# Varying an antibody Fv against a SWIM-type domain

A glutamate in a loop of the target, a SWIM-type domain-containing protein from Methanomicrobiales, had an unusual partner in the starting design. It paired with an arginine from the antibody's light-chain framework, while the surrounding surface met the complementarity-determining regions (CDRs).

Target sequence: MDVTGFFTRLQEEGELTPFLRDEIIRIFGDRGRKALKALDERRVKKYRDFFVVVGTSDEYIVEDEFCSCPVYLYRGGGCWHVLAVKIAALTGDFEEYDLWYQDSWNAGSPADKQYLS

Starting Fv: VH: EVQLLESGGGLVQPGGSLRLSCAASGFTFSNFAMSWVRQAPGKGLEWVSSIQPQPSYIYYADSVKGRFTISRDNSKNTLYLQMNSLRAEDTAVYYCARLAKYGRGRKNTEAVWGQGTTVTVSS VL: QAVLTQPASLSASPGASASLTCTLRSGINVGEYYVYWYQQKPGSPPQYLLRYYSDSSKQQGSGVPSRFSGSKDASANAGILLISGLQSEDEADYYCMIRYGGRLVFGGGTKLTVL

Predicted complex (target, then binder):
Amino acid sequence: MDVTGFFTRLQEEGELTPFLRDEIIRIFGDRGRKALKALDERRVKKYRDFFVVVGTSDEYIVEDEFCSCPVYLYRGGGCWHVLAVKIAALTGDFEEYDLWYQDSWNAGSPADKQYLS
Amino acid sequence: EVQLLESGGGLVQPGGSLRLSCAASGFTFSNFAMSWVRQAPGKGLEWVSSIQPQPSYIYYADSVKGRFTISRDNSKNTLYLQMNSLRAEDTAVYYCARLAKYGRGRKNTEAVWGQGTTVTVSS
Amino acid sequence: QAVLTQPASLSASPGASASLTCTLRSGINVGEYYVYWYQQKPGSPPQYLLRYYSDSSKQQGSGVPSRFSGSKDASANAGILLISGLQSEDEADYYCMIRYGGRLVFGGGTKLTVL
């Protein structure tokens, strides 16, 4: 299926079935594989202000179609972080924190905050 | 443990209105799609409406479109169904349901049903 | 044509096995969907039994005995609920469901009688 059909069906099903996981890889290639890995490893997080995606050595703010990662800032698109958030928003597969992102540094690591809620 | 508790059912005349509530506990309510499913006396299960974790995606059965409104209040862990212009064929037990969610780190997200609330539409 | 079709009734003896089918409409491929199964006893709400996509992608409900299992028959375009070692408390209505077109689509249900 094409990109539009994929997101329509993901919205309708509301979860990543094995069928839709295979479609992500077929449609998006390496970006799809990276996005799925991040979702499976619970690296997509939602704060009061925006989403954050944890990378290997850093974490990146994602809001709407914007990402603070070097790929997005240089090329204006094509990063897997936006894809991961787009999928997570439709499936609910993110860790949610009832905090503003900058305040998360005062309360400890995001894992510790999730433990408390 | 996960619990869903419906309330707000009752006897109402045709053309009347009711608001159903479903109080949720034991899970992170804001992360789950929620549904209303009804069962008329002696009949099978009929899906009514679903609302995804982000409230911008809502679905209705054709039989209730324009008359019923699903909503959620994530701060109160509560799902709602506003039912207007009620008809005799809306008579049913209404169940609140949390759908199963596939997730690697937390695998205990099975489908859960409430006990139901009875709506009777009769003159 | 209904999206999901179940036989209206099925009878089986205690200790035997029952195979309950859920057939998808032509044009909807069972291989693309989780098939959900619910049990409902008289006067009670439905209870989640399991869902099945493949042997590597399935989920048993909490407290559901292992004698309940799911499978698919691709040639019949059907989901299957197998109940082995039938007990009298297995007498109930059984519903299948898929998530399709933004909807939860239920089968008409099968009444299982254990004689």

Nothing here was measured: all structures and outcomes came from a model that predicts structure. Each trial changed the running best and was ranked against it. Residues are numbered sequentially along each chain, not by an antibody numbering scheme.

## The heavy-chain loops and CDR-L3

Trial 1 made the heavy-chain change Y59D in CDR-H2. Tyr59 had hydrogen-bonded to the side chain and backbone of target Gln11 and rested against target Glu12. Predicted affinity was much lower, and the change was dropped. The model could not place the variant reliably. Aspartate probably gave up the ring's packing while bringing a negative charge toward an acidic stretch of the target.

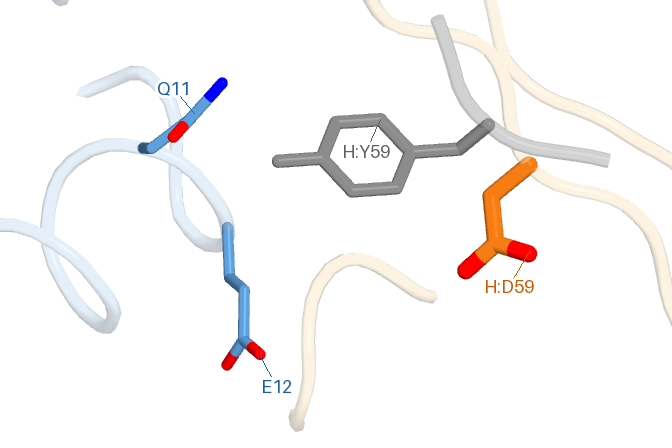
Heavy-chain Y59D, with the old side chain in gray, the new one in orange, and target Gln11 and Glu12 in blue. Each close-up shows one of several predicted models, with close polar atoms joined by dashes; some don't hold up in repeat predictions, and the text doesn't count them.

Trial 2 combined heavy-chain Y57N in CDR-H2 with light-chain G102K in CDR-L3. Tyr57 had lain against target Gln11 and Leu90, while Gly102 only grazed target Glu12. The pair was predicted to weaken binding greatly, and neither change was kept. No dependable arrangement of the complex emerged. Lost aromatic packing, crowding by the lysine, or both could have been responsible.

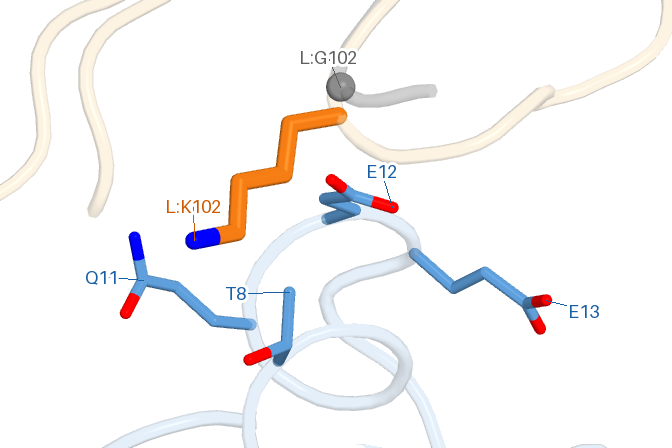
Light-chain G102K, laid onto the earlier design's pose, with target Thr8, Gln11, Glu12 and Glu13.

In trial 3, heavy-chain S30G removed a CDR-H1 hydroxyl that had hydrogen-bonded to target Glu96. The change was predicted to be harmless but no help, so serine stayed. Glycine made no lasting contact. Elsewhere, the backbone of light-chain Glu32 gained a hydrogen bond to target Arg9, and heavy-chain Tyr59 lost its bond to the target Gln11 backbone. The serine's bond was probably worth little, as is common where water can substitute.

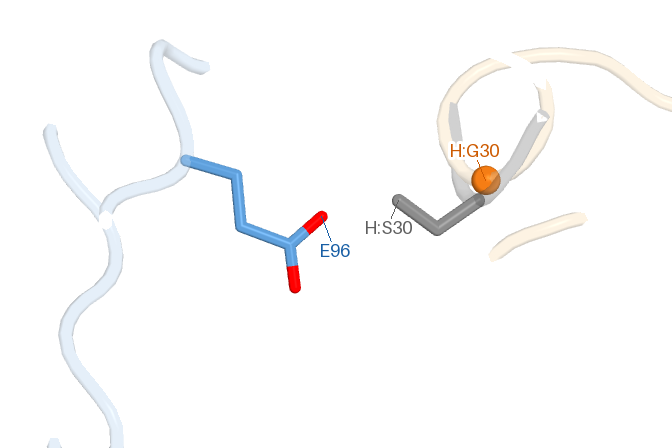
Heavy-chain S30G beside target Glu96.

Trial 4 tried heavy-chain Y59I, replacing the tyrosine that met target Gln11 and Glu12 with a branched hydrophobic residue. The variant was predicted to bind more weakly and was set aside. Its position on the target was uncertain. Isoleucine cost less than aspartate had, perhaps because it added no charge, but hydrophobicity alone apparently could not replace the tyrosine's flat ring and reach.

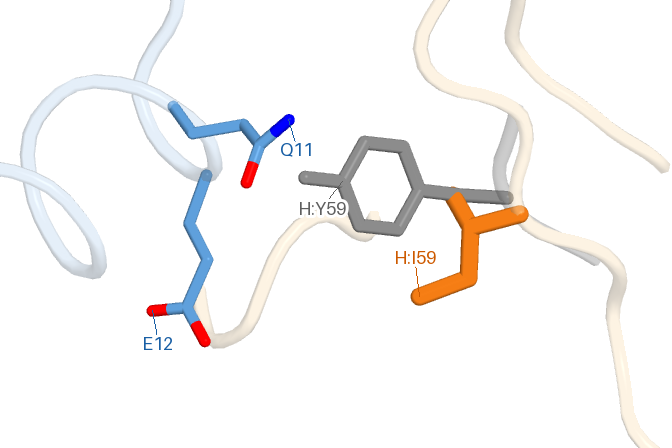
Heavy-chain Y59I with target Gln11 and Glu12.

Trial 5 introduced heavy-chain G103S in CDR-H3, where glycine had made no persistent contact with the target. Predicted affinity was higher, and this variant became the running best. Serine made no persistent contact either, so the contacts did not explain the gain. It may have restricted a flexible loop to more useful shapes.

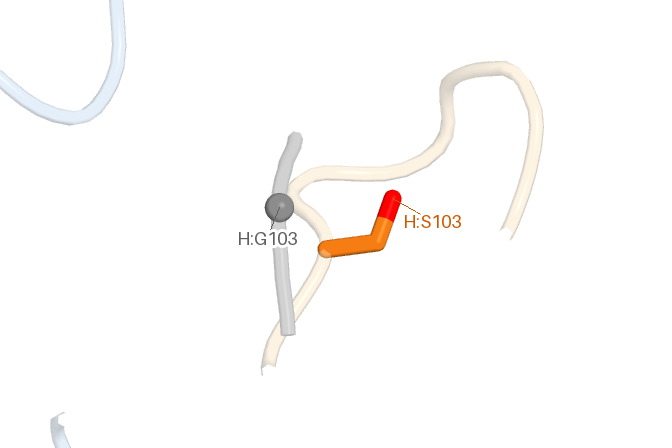
Heavy-chain G103S, with no target residue close enough to be drawn.

Light-chain R99G, in trial 6, removed a CDR-L3 arginine that had hydrogen-bonded to the backbone of target Glu13. The modelled interaction got much weaker, and the running best stood. The model found no convincing placement for this variant. Glycine may have left a gap against the target, loosened the loop, or both.

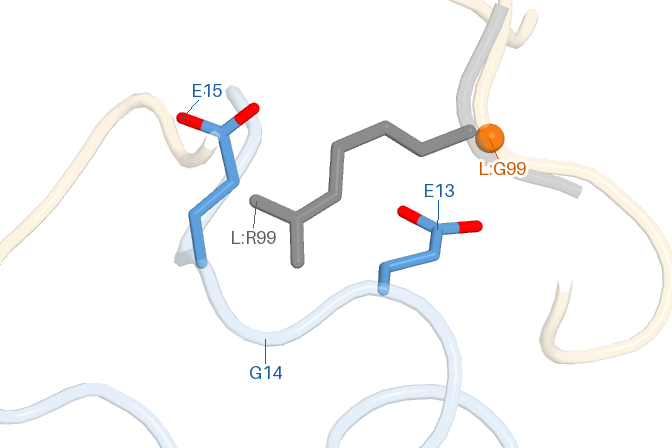
Light-chain R99G, laid onto the earlier design's pose, with target Glu13, Gly14 and Glu15.

## CDR-H2 and the target helices

Trial 7 shortened a side chain by one methylene with heavy-chain Q54N. Gln54 had only brushed target Ala89, Leu90 and Phe94. The variant was predicted to bind more tightly and was carried forward. Asn54 still brushed Ala89 and Leu90, but other heavy-chain residues gained contacts: Asn31 hydrogen-bonded to the target Gly92 backbone, Gln52 to the target Glu12 backbone, and Pro53 packed against target Thr91. Heavy-chain Tyr59 lost a hydrogen bond to target Gln11, and light-chain Glu32 its packing against target Arg9. The shorter amide plausibly let the heavy-chain loops settle closer.

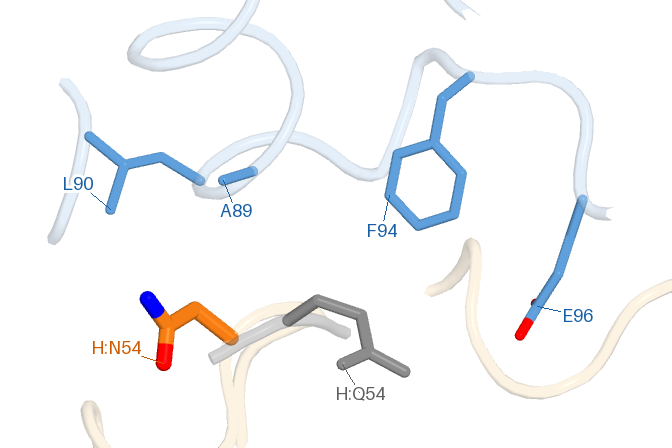
Heavy-chain Q54N with target Ala89, Leu90, Phe94 and Glu96.

Trial 8 made heavy-chain Y57N alone. In the running best, Tyr57 hydrogen-bonded to target Gln11 and lay against both Gln11 and Leu90. The change was predicted to be very harmful and was discarded. Asparagine kept the Gln11 contacts but no longer reached Leu90. Heavy-chain Asn31 also lost its hold on target Gly92, and heavy-chain Gln52 its bond to the target Gln11 backbone. The ring's span across the two target residues therefore seemed to supply something a hydrogen bond could not.

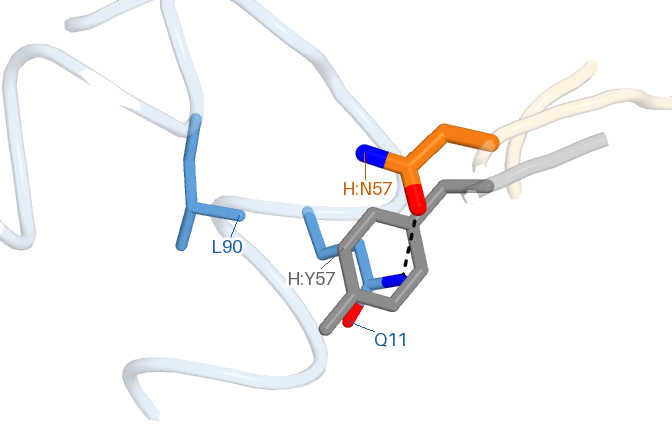
Heavy-chain Y57N beside target Gln11 and Leu90.

In trial 9, heavy-chain Q52A removed an amide that had hydrogen-bonded to the backbones of target Gln11 and Glu12. Predicted affinity was far lower, so glutamine stayed. Alanine had no stable contact, and heavy-chain Asn31 and Pro53 came away from target Gly92 and Thr91, respectively. New hydrogen bonds from heavy-chain Tyr59 to target Gln11 and heavy-chain Tyr102 to target Asp40 did not compensate. The glutamine probably anchored this whole part of the interface.

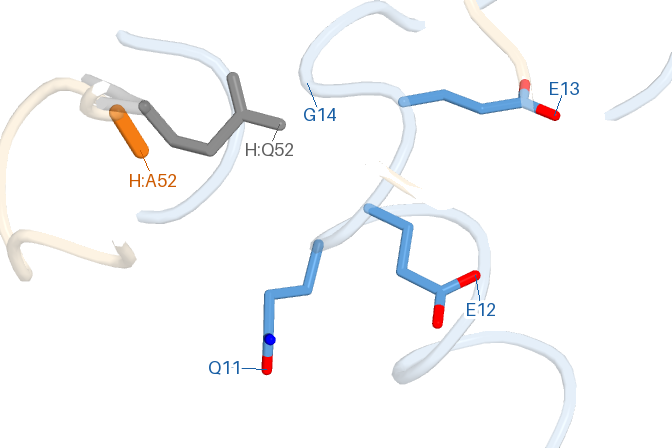
Heavy-chain Q52A with target Gln11, Glu12, Glu13 and Gly14.

## The light chain and the acidic stretch

Trial 10 made light-chain R51T, replacing the framework arginine that formed a salt bridge with target Glu15. The change was predicted to weaken binding and was not kept. Threonine did not engage the target. Light-chain Tyr34 now packed against Glu15, while heavy-chain Lys101 lost its hydrogen bond to the target Gly92 backbone. Leaving the glutamate without this positive partner was the likely cost.

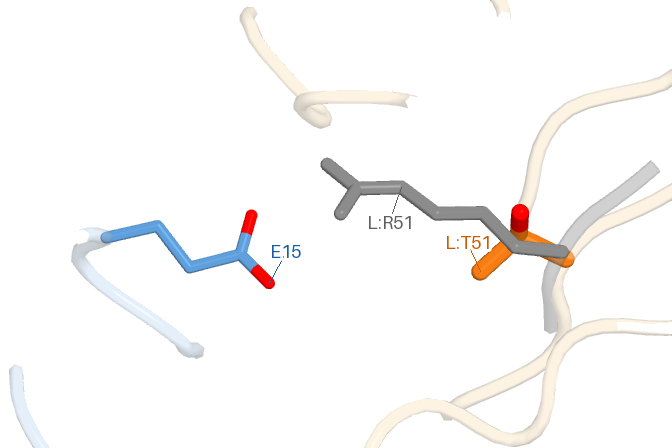
Light-chain R51T beside target Glu15.

Trial 11 placed a ring in CDR-L3 with light-chain G101Y, where glycine had skimmed target Glu12. This variant was predicted to bind much more weakly, leaving the running best unchanged. Tyrosine also only skimmed Glu12, and light-chain Tyr33 lost its packing against target Arg9. These small shifts hardly explained so large an effect. The loop may have needed a backbone shape that glycine adopts most easily.

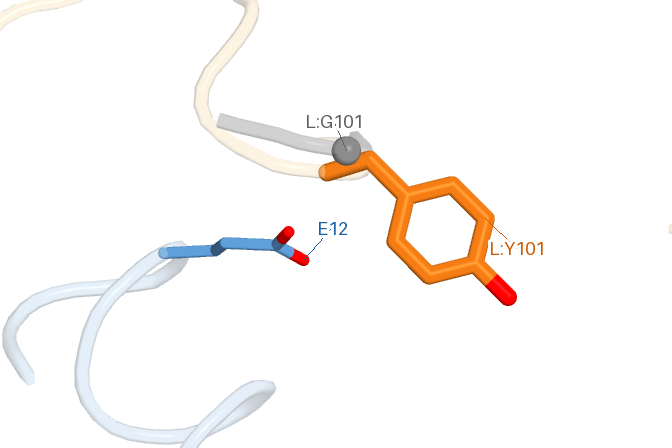
Light-chain G101Y near target Glu12.

With light-chain R51Y, trial 12 exchanged the salt-bridge partner of target Glu15 for an aromatic residue. The modelled interaction became far weaker, and arginine was retained. No reliable complex was available to inspect. Like threonine, tyrosine lacked the positive charge, and its rigid bulk may also have crowded the site.

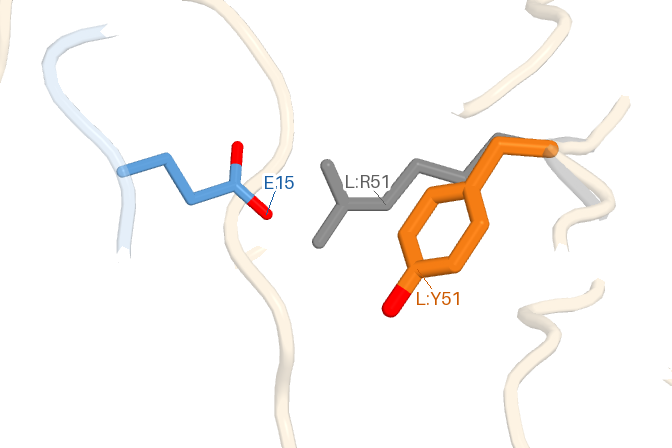
Light-chain R51Y with target Glu15.

## The nonpolar patches around target Pro18 and Leu90

Trial 13 removed a hydroxyl from CDR-L1 with light-chain Y34F. Tyr34 had rested on target Thr17 and Pro18. The change was predicted to be helpful and joined the running best. Phenylalanine kept the same packing, and the backbone of light-chain Glu32 gained a hydrogen bond to target Arg9. The hydroxyl had shown no bonding partner on the target, so a plain ring may have been easier to bury.

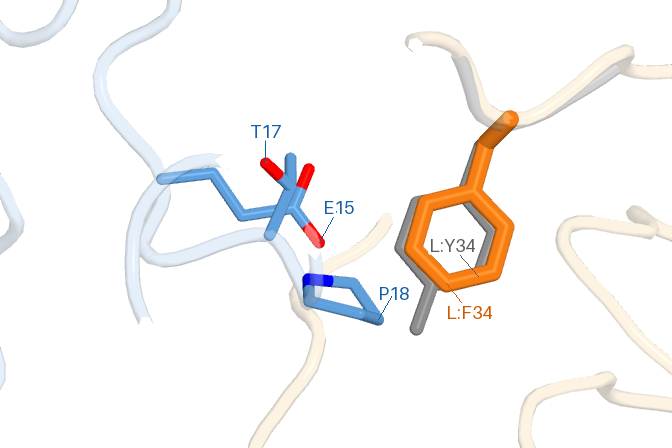
Light-chain Y34F with target Glu15, Thr17 and Pro18.

In trial 14, light-chain S57M lengthened a CDR-L2 residue that had made only glancing contact with target Pro18. Predicted affinity was lower, and serine stayed. Methionine did pack against Pro18, but light-chain Phe34 lost its packing against target Thr17. In CDR-H3, heavy-chain Gly105 gained a backbone hydrogen bond with target Asp40, and heavy-chain Arg106 reached target Asp93 and Phe94. The larger side chain may have nudged the Fv into a poorer fit despite the added contacts.

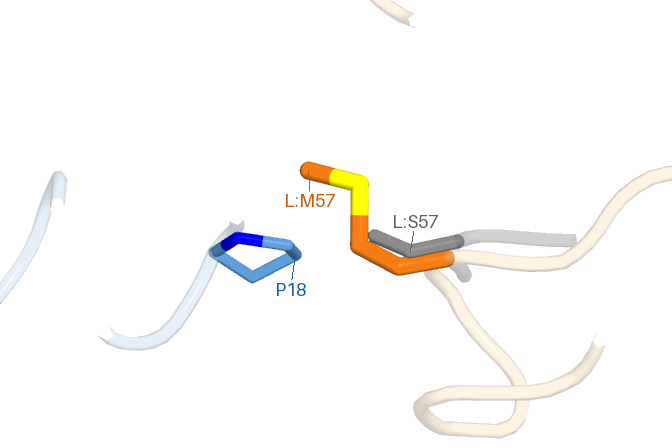
Light-chain S57M beside target Pro18.

Trial 15 tried heavy-chain N54V, at the asparagine that lightly touched target Ala89 and Leu90. The change was predicted to be harmful and was left behind. Valine packed against Ala89, and heavy-chain Tyr59 regained a hydrogen bond to target Gln11. However, heavy-chain Gln52 lost its bond to the target Glu12 backbone, and light-chain Glu32 its backbone bond to target Arg9. Asparagine probably suited this loop's shape better than either the longer glutamine or the β-branched valine.

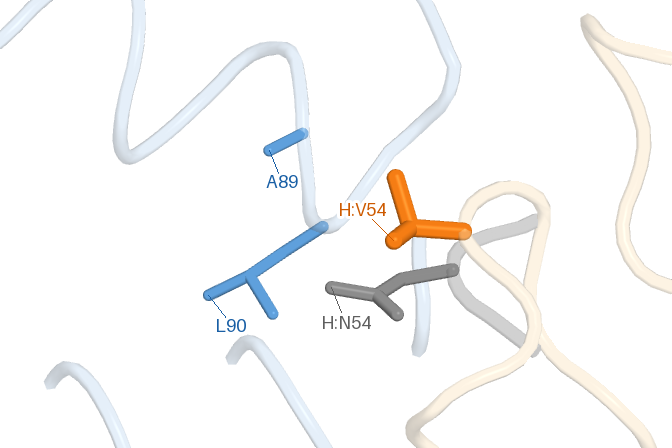
Heavy-chain N54V with target Ala89 and Leu90.

Trial 16 paired two light-chain changes, Y53F in CDR-L2 and R99V in CDR-L3. Tyr53 had lain against target Pro18 and Phe19. Arg99 had hydrogen-bonded to the target Glu13 backbone and, by this stage, formed a salt bridge with target Glu15. Together the changes were predicted to strengthen binding, and both were kept. Phe53 preserved the ring's packing, while Val99 packed against Glu13 in place of the polar contacts. Neither change could be credited alone. Still, arginine was dispensable in this pairing, which suggested that glycine at light-chain position 99 had suffered from lacking a side chain more than from lacking a charge.

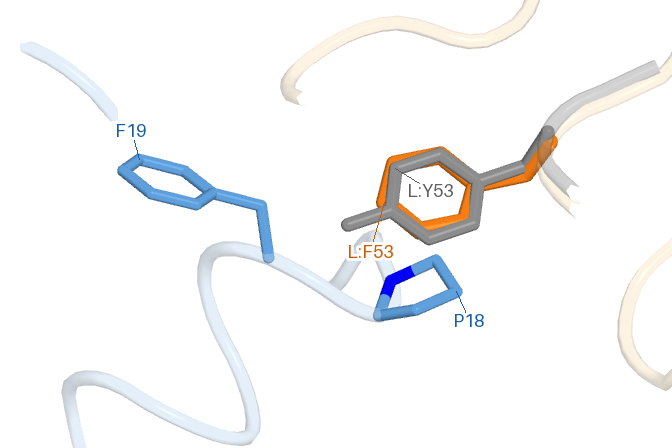
Light-chain Y53F with target Pro18 and Phe19.

Trial 17 made heavy-chain Y57D, at the tyrosine that hydrogen-bonded to target Gln11 and packed against it and target Leu90. The variant was predicted to bind far more weakly and was not adopted. The model could not settle on a placement for it. Like asparagine, aspartate was probably too short to reach Leu90, and its charge would have been costly to bury.

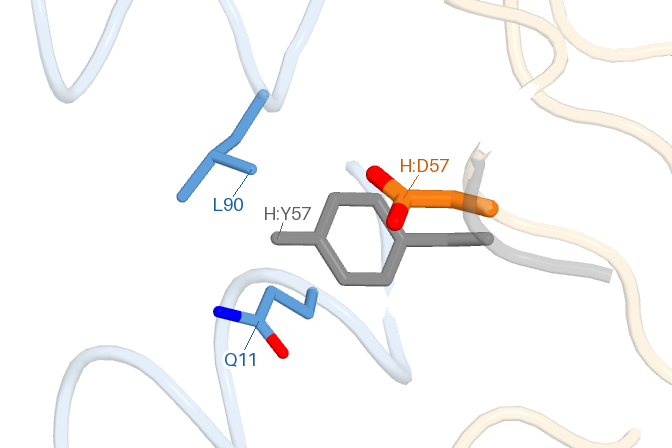
Heavy-chain Y57D, laid onto the earlier design's pose, with target Gln11 and Leu90.

## The whole interface

The overall best was the design from trial 16, carrying heavy-chain Q54N and G103S with light-chain Y34F, Y53F and R99V. Its predicted affinity was much higher than that of the start, and its interface was modelled with confidence.

Final Fv: VH: EVQLLESGGGLVQPGGSLRLSCAASGFTFSNFAMSWVRQAPGKGLEWVSSIQPNPSYIYYADSVKGRFTISRDNSKNTLYLQMNSLRAEDTAVYYCARLAKYSRGRKNTEAVWGQGTTVTVSS VL: QAVLTQPASLSASPGASASLTCTLRSGINVGEYFVYWYQQKPGSPPQYLLRYFSDSSKQQGSGVPSRFSGSKDASANAGILLISGLQSEDEADYYCMIVYGGRLVFGGGTKLTVL

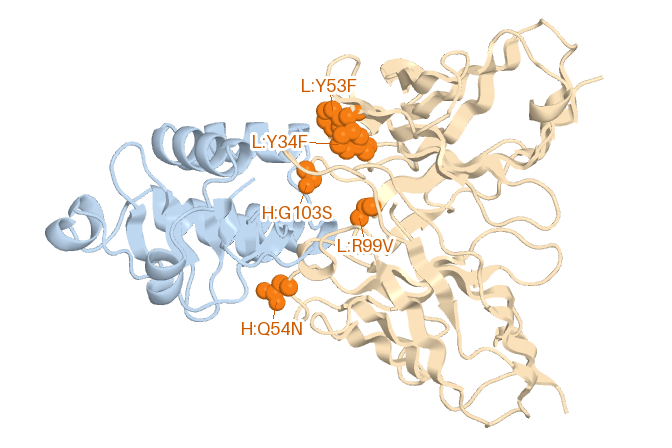
The whole final complex, with the target in pale blue, the binder in pale orange, and side chains that differ from the start as orange spheres.

On the heavy chain, the predictions favored a tyrosine at position 57 spanning target Gln11 and Leu90, another at 59 against target Glu12, and a glutamine at 52 reaching the target backbone. Heavy-chain Asn54 and Ser103 were preferred despite little or no contact, possibly for their effect on loop shape, whereas heavy-chain Ser30 mattered little.

On the light chain, they favored arginine at position 51 opposite target Glu15, and aromatic rings at 34 and 53 over target Thr17, Pro18 and Phe19. Phenylalanine ranked above tyrosine at light-chain position 34, while light-chain Phe53 and Val99 were supported only as a pair. Salt bridges from light-chain Glu32 to target Arg9 and from heavy-chain Lys101 to target Asp93 appeared in both the starting and final models but were never tested.

The predictions argued against short or acidic replacements for the CDR-H2 tyrosines, valine at heavy-chain position 54, neutral residues at light-chain position 51, glycine at light-chain position 99, and added bulk at light-chain positions 57 and 101. Overall, they favored keeping the aromatic and polar anchors and adjusting the residues around them.